Mutational analysis of a minibinder against a Saccharopolyspora DmmA-like protein

Target sequence: MDERMAVGARTSLPEWPESVVVDPCGTRFAIIGIGEAAAVITRGWAEALERPARLVHAARAEEAFDALDAELRDARVGWRLMLAGPEADVLALRARAISAGAVDEEVRCQVTSRDRLVVHCAHCAAHTAAAVSPGERTTCSGCGQTLHVCSHVSRHRGAYLGFRADAEAVR

Starting binder sequence: GILDVSKVKLKSGREVNLVLRVKDDGTKVAEILENGEEVALLVISFDDEGEIRFDVVKYHADDGKKITFEELQELKKKIEEILNQ

Co-folded model of the target and the binder:
């Protein structure tokens, strides 16, 4: 029996540490910061390292995708990815790395804000960015459905799961 | 106990043996060997959506022998095939 969707009625939220430090056991490092608040954090990580690291800053996650992809192409286990930025951007970058084969425990994330989230529509797969919290509703940018935003982040999709609201209300 | 022993030819040209085991506590572990030498030891878990997560608890000290992320993805697919048999 596949219980994945049945368990999805329960909460599955990321727990973001207040402060993230460099893992001294890493063999090589990539550091990606999104937005101005991340710059102080990523600089601190780069200064704490005794080894060279690829350092990338961007305004939006998608602007860092090419640099991340280049790092991932030749990366081996033991490589460390350090991410700082708004939750939505951090989740997108983390999901991209995991999809390319990165090891979850080798990725560390420091979230600078949670004022916006991205919702994956269970019905049309569109991603909708919205200034809402889990438990609230948003309109899917792809199909126009009113979605209930679940307290569940899909690791692989890098987004909160959203289901048509009236389908969840029946019962 | 041992669940499976497989030989895997990776797109990189490397040929590895994958020894898939389950420990007494139910934890699934994959030992990756190249020419009889362990190059990685993977602990396998599943996320809330049923996708495999690896924790690489041992890897070879020689950078040239470390498993690449592309090779890990190939091994993930092979392990998914084994576990779905």
């Amino acid at each position: 029996m596949d219980e994945r969707m049945a368990v999805g009625a329960r909460t599955s939220l990321p727990e973001w540490p207040e402060s993230v430090v460099v893992d001294p056991c890493g063999t090589r490092f990539a550091i990606i910061g999104i937005g101005e608040a991340a710059a102080v954090i990523t600089r601190g990580w780069a200064e704490a390292l005794e080894r060279p690291a690829r350092l990338v800053h961007a305004a939006r996650a998608e602007e860092a995708f090419d640099a991340l992809d280049a790092e991932l192409r030749d990366a081996r286990v033991g490589w460390r990815l350090m991410l700082a930025g708004p939750e939505a951007d951090v989740l997108a970058l983390r999901a991209r790395a995991i999809s390319a084969g990165a090891v979850d425990e080798e990725v560390r994330c420091q979230v600078t804000s949670r004022d916006r989230l991205v919702v994956h529509c269970a019905h049309c797969a569109a991603h909708t960015a919205a200034a809402v919290s889990p438990g609230e509703r948003t309109t899917c940018s792809g199909c126009g459905q009113t979605l209930h935003v679940c307290s569940h982040v899909s690791r692989h999709r890098g987004a909160y799961l959203g289901f048509r609201a009236d389908a969840e209300a029946v019962r | 106990g041992i669940l499976d022993v497989s030989k895997v030819k990776l797109k990189s040209g490397r040929e590895v043996n994958l020894v898939l085991r389950v420990k007494d506590d139910g934890t699934k572990v994959a030992e990756i060997l190249e020419n009889g030498e362990e190059v990685a030891l993977l602990v396998i878990s599943f996320d809330d959506e049923g996708e495999i997560r690896f924790d690489v608890v041992k890897y070879h000290a020689d950078d040239g022998k470390k498993i690449t992320f592309e090779e890990l993805q190939e091994l993930k697919k092979k392990i998914e095939e084994i576990l779905n048999q």

The target is a Saccharopolyspora protein containing a dimethylamine monooxygenase subunit DmmA-like C-terminal domain, and the binder is an 85-residue minibinder. On the target, the site comprises a largely nonpolar patch around A75, V77, W79 and G101 to V103, the acidic pair D104 and E105, and a basic stretch around R155 and R157. All structures and binding effects described here are computed predictions rather than measurements. Each variant is compared with the working design, the best so far, which is initially the starting binder.

1. R53H replaces a binder arginine in strand 5 that forms salt bridges with target D104 and E105 and lies against the like-charged R155. The variant ranks far worse and is dropped. No reliable binding mode emerges. Histidine may be too short to preserve the packing against D104 and R155, although no modelled contacts confirm this.

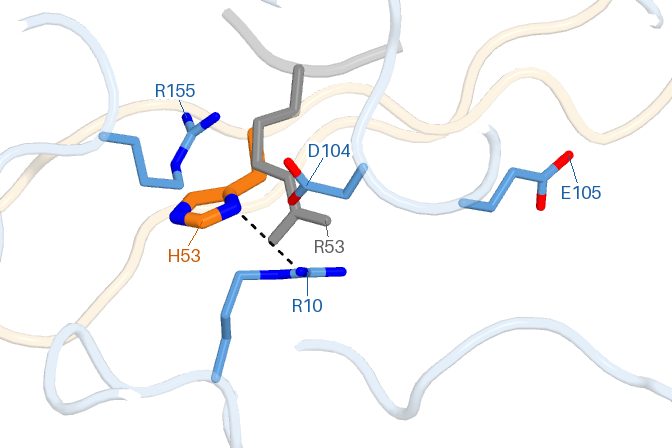
Binder R53H near target D104, E105 and R155, with the old side chain in gray, the new one in orange and target residues in blue. Only one of the repeated predictions is pictured each time, with dashes for its possible hydrogen bonds; the text counts only contacts that most of the models share.

2. D47R and K66R alter binder D47, which forms a salt bridge with target R155, and binder K66, which rests on target R76 and makes a backbone hydrogen bond to it. The pair is predicted to be severely damaging and is discarded. The binder's placement becomes uncertain. Repulsion between the new R47 and target R155 is plausible, but neither mutation is tested alone.

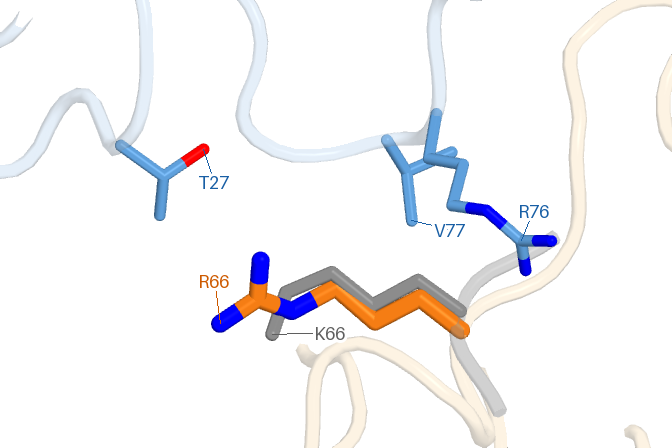
Binder K66R with target T27, R76 and V77.

3. K66L changes the same lysine beside target R76, while F69P replaces a phenylalanine in binder helix 1 that nestles among target L72, A75, R76, W79, G101 and A102. This variant underperforms heavily in silico and is not kept. No dependable complex results. Proline lacks an amide hydrogen and could break the backbone hydrogen bond from position 69 to target A75, though K66L may also contribute.

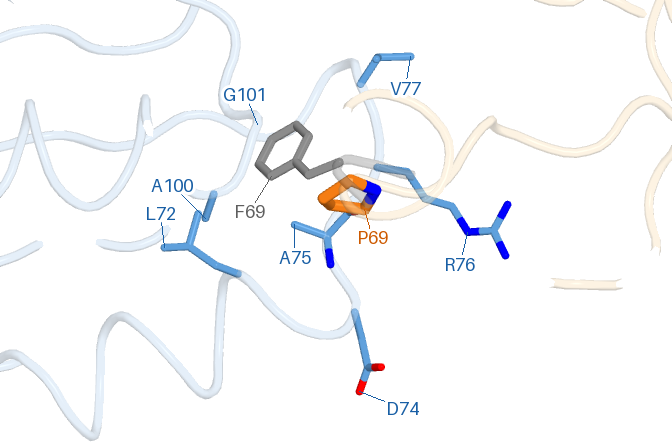
Binder F69P, overlaid on the working design's pose, near target L72, A75, R76 and G101.

4. K66I, again next to target R76, is combined with Q73P, at a binder helix residue that touches target A100 and G101 and hydrogen-bonds to the S99 backbone. The modelled interface deteriorates sharply, and both mutations are dropped. The bound arrangement is unresolved. Proline removes the glutamine amide and probably distorts the helix, but its effect cannot be separated from that of K66I.

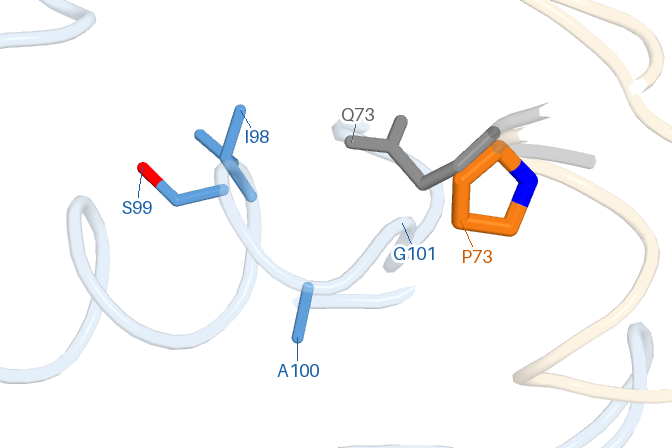
Binder Q73P, superimposed on the working design's pose, beside target I98, S99, A100 and G101.

5. F69R puts arginine in place of the binder ring that sits against target L72, W79 and their neighbours. The mutation is predicted to be highly damaging, so F69 stays. The model no longer settles on a binding mode, probably because a charged group is costly to bury in this mostly nonpolar pocket.

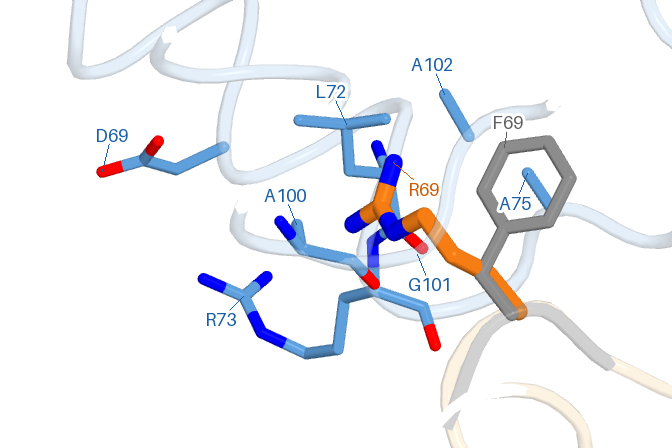
Binder F69R, laid onto the working design's pose, among target L72, R73, A75 and A102.

6. T68Y enlarges a binder loop residue that leans on target R76. It ranks far below the working design and is set aside. With no trustworthy complex to inspect, the cause is unclear. A bulky ring might disturb the loop, whose neighbouring residues make backbone hydrogen bonds to the target.

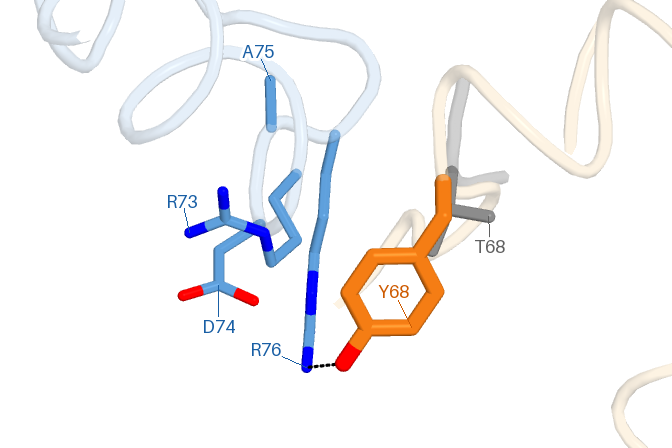
Binder T68Y beside target R73, D74, A75 and R76.

7. D48E lengthens a binder loop residue that hydrogen-bonds to target S12, and F69P again removes the ring from the pocket beside target W79. The combination underperforms by a wide margin in silico and is discarded. Its docking is uncertain. The proline shared with variant 3 is a likely cause, leaving the effect of D48E unknown.

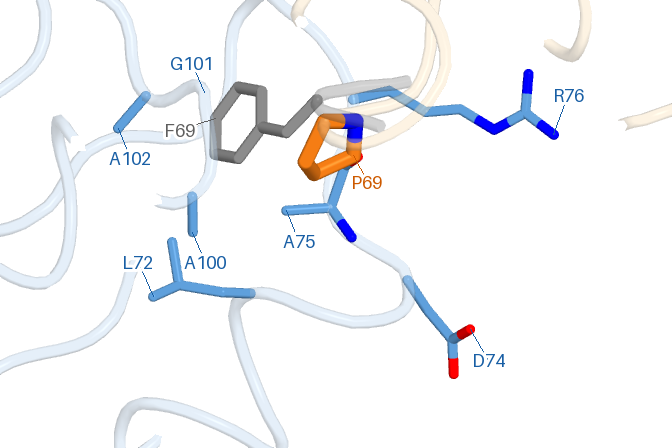
Binder F69P, placed on the working design's pose, with target L72, A75, G101 and A102.

8. E49Y replaces a binder loop glutamate that hydrogen-bonds to target S154 and pairs with target R157. The modelled interface deteriorates greatly, and E49 is retained. No new contacts can be assigned with confidence. Tyrosine can form hydrogen bonds but carries no charge, which suggests that the carboxylate matters beside this basic stretch.

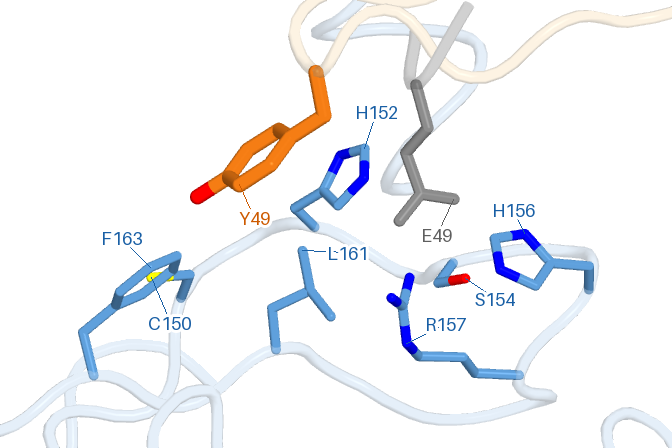
Binder E49Y near target H152, S154, H156 and R157.

9. D47L exchanges the aspartate in binder strand 4, the salt-bridge partner of target R155, for a nonpolar residue of similar shape. The variant ranks much worse and is dropped. It yields no convincing complex. This single mutation suggests that position 47 needs polar, probably acidic, character as well as packing.

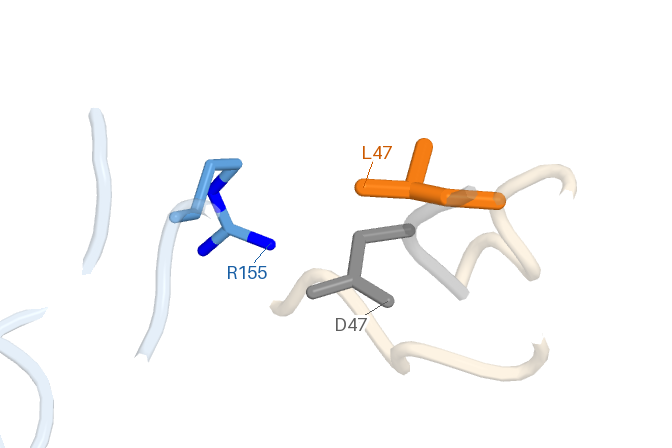
Binder D47L with target R155.

10. D47S and E49L remove the binder carboxylates that pair with target R155 and R157, respectively. Together they are predicted to be strongly damaging, and neither is kept. The binder has no well-defined position. Lost charge complementarity would fit variants 8 and 9, although the share of each mutation is unknown.

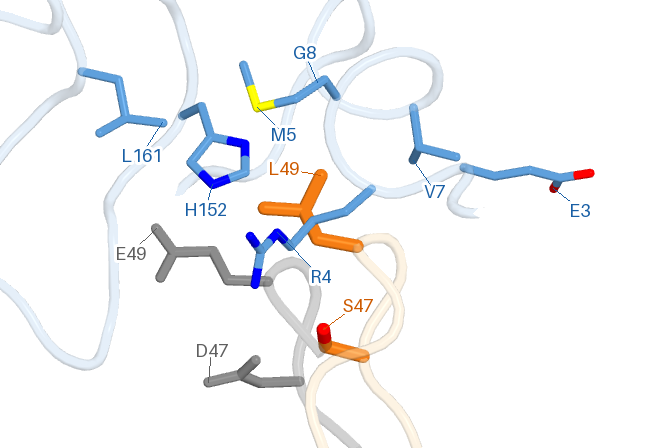
Binder E49L and D47S, overlaid on the working design's pose, with target residues including R4, M5, H152 and L161.

11. D47N neutralizes the aspartate facing target R155, while I67L reshapes a binder loop residue whose backbone hydrogen-bonds to that of target V77. This pair ranks far worse and is rejected. Although both changes are conservative, no reliable interface remains. An amide may be a poor substitute for the charge at position 47, but I67L could also unsettle the loop.

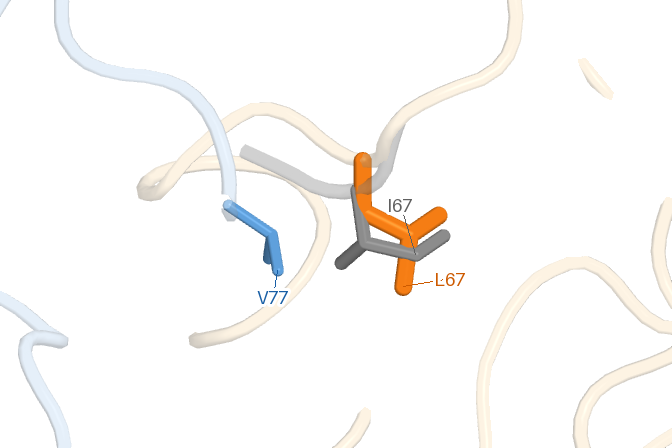
Binder I67L with target V77.

12. F69D puts an acid at the binder position that occupies the pocket by target W79, and Q73N shortens the side chain that reaches the target S99 backbone. The variant underperforms severely in silico and is discarded. Its bound geometry is uncertain. Burial of a charge, as proposed for F69R, and the shorter reach of asparagine are both possible causes.

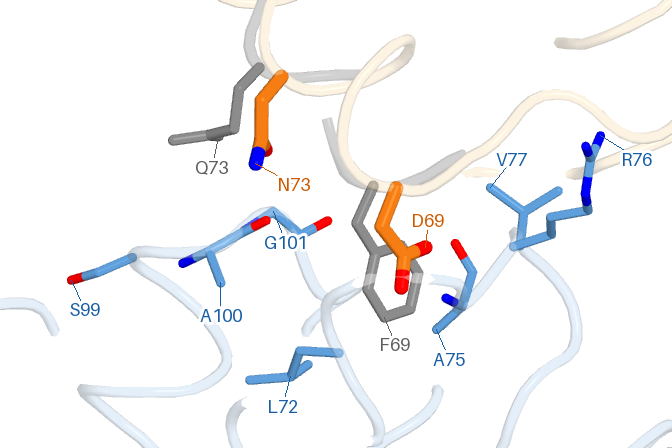
Binder F69D and Q73N, superimposed on the working design's pose, near target L72, A75, S99 and G101.

13. F69L substitutes an aliphatic side chain for the binder ring that contacts target L72, A75, R76, W79, G101 and A102. The mutation is predicted to be advantageous and enters the working design. Binder L69 keeps the backbone hydrogen bond to A75 and most of the packing, giving up target L72 and R76 while gaining V77. The pocket appears to need a hydrophobic occupant rather than an aromatic one, and the smaller leucine may fit more easily.

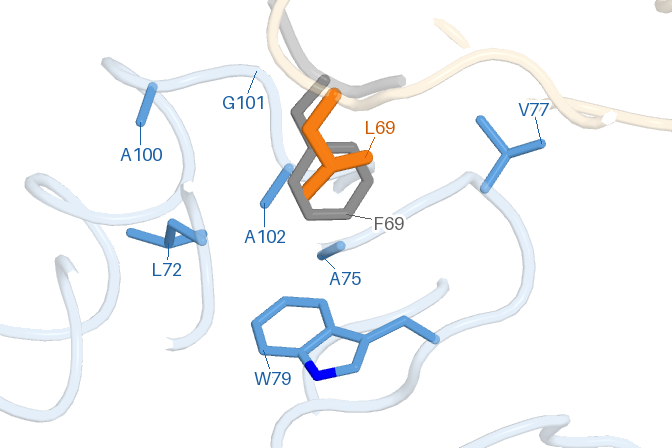
Binder F69L among target A75, V77, W79, G101 and A102.

14. V56E introduces a charge at a binder strand 5 position that lies against target V77 and V103. The variant ranks worse than the F69L working design and is not adopted. E56 finds no stable partner, and binder D55 loses its packing against target E105. Binder V57 and K66 gain contacts with target V103 and V77, respectively, but in this setting these apparently do not make up for the lost valine packing.

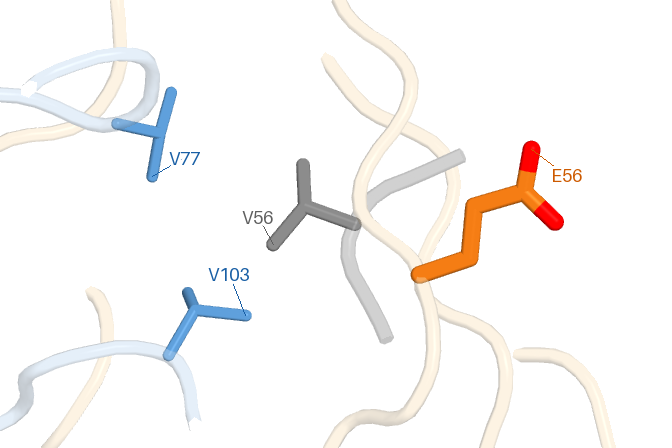
Binder V56E with target V77 and V103.

15. R53Y and V56E are made together. In the working design, binder R53 pairs with target D104 and presses against the like-charged R155, while binder V56 touches target V77 and V103. The modelled interface improves greatly, and both mutations join F69L in the working design. Y53 lies against target D104 and R155, and E56 touches target E105 despite their shared charge. Binder F54 gains packing with target V103 and a backbone-to-backbone hydrogen bond with D104, and binder D47 gains a hydrogen bond to target H156. Packing is lost between binder D55 and target E105, and between binder Y59 and target V77 and G78. Only R53Y distinguishes this variant from variant 14, so tyrosine accounts for the gain when E56 is present. It may relieve repulsion from R155 and let the strand settle against the target backbone, with a reach that histidine lacks. Whether E56 itself helps is unknown.

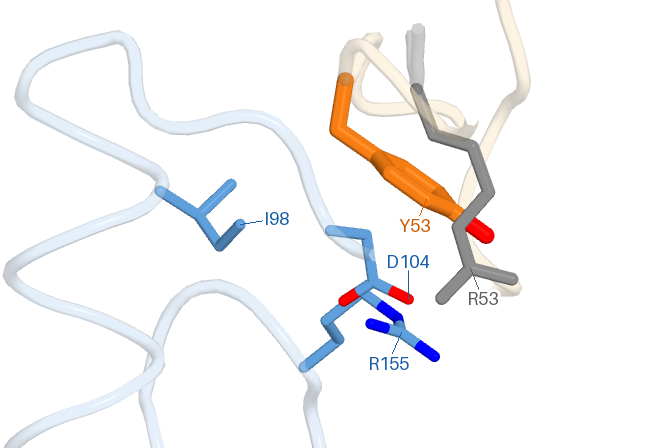
Binder R53Y with target I98, D104 and R155.

16. Y53R restores arginine at the binder position lying against target D104 and R155. It comes with D55I, at a binder aspartate that sits near the like-charged target D104 and shares a backbone hydrogen bond with E105. The variant ranks far worse, leaving the working design unchanged. R53 forms salt bridges with target D104 and E105, but I55 only grazes E105. Binder F54 loses its backbone bond to D104, and binder E49 its contact with target H156. The close approach of binder E56 to E105 also disappears, so better charge pairing here seems not to offset poorer strand pairing. Either mutation could be responsible.

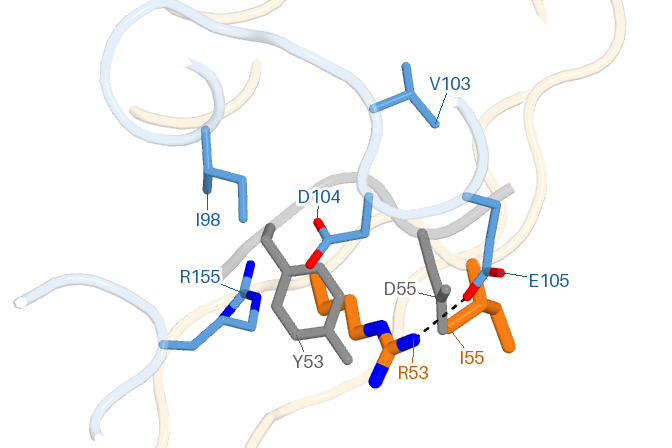
Binder Y53R and D55I near target V103, D104, E105 and R155.

The best design overall is variant 15, which carries R53Y, V56E and F69L. It ranks far better than the starting binder, and its interface is predicted with confidence.

Final binder sequence: GILDVSKVKLKSGREVNLVLRVKDDGTKVAEILENGEEVALLVISFDDEGEIYFDEVKYHADDGKKITLEELQELKKKIEEILNQ

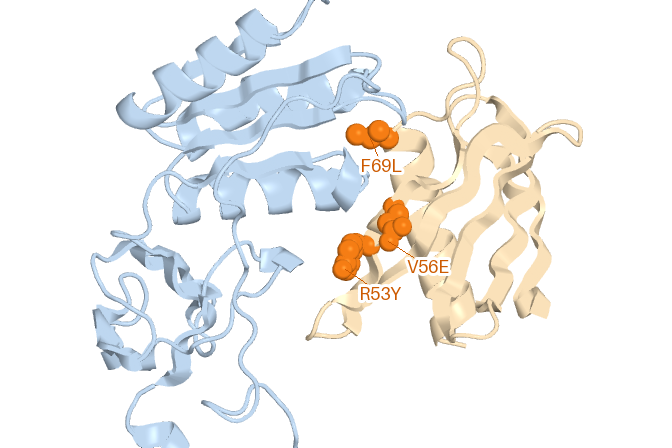
The final complex, with the target in pale blue, the binder in pale orange and the side chains of R53Y, V56E and F69L as orange spheres.

Against this target, the predictions favor a hydrophobic anchor at binder position 69, with leucine preferred to phenylalanine in the pocket by target W79. Around it, they favor keeping the binder loop from K66 to T68 against target R76 and V77, and binder Q73 within reach of the target S99 backbone. In the centre, they favor tyrosine at binder position 53, tested only alongside E56, with the backbones of binder F54 and D55 paired to target D104 and E105. Facing target S154 to R157, they favor acids at binder positions 47 and 49. The binder changes to avoid are a charge at 69, histidine at 53, tyrosine at 68, loss of either of those acids, and glutamate at 56 while arginine remains at 53. Proline at 69 or 73 also appears unfavorable, although it is tested only in combination with other mutations.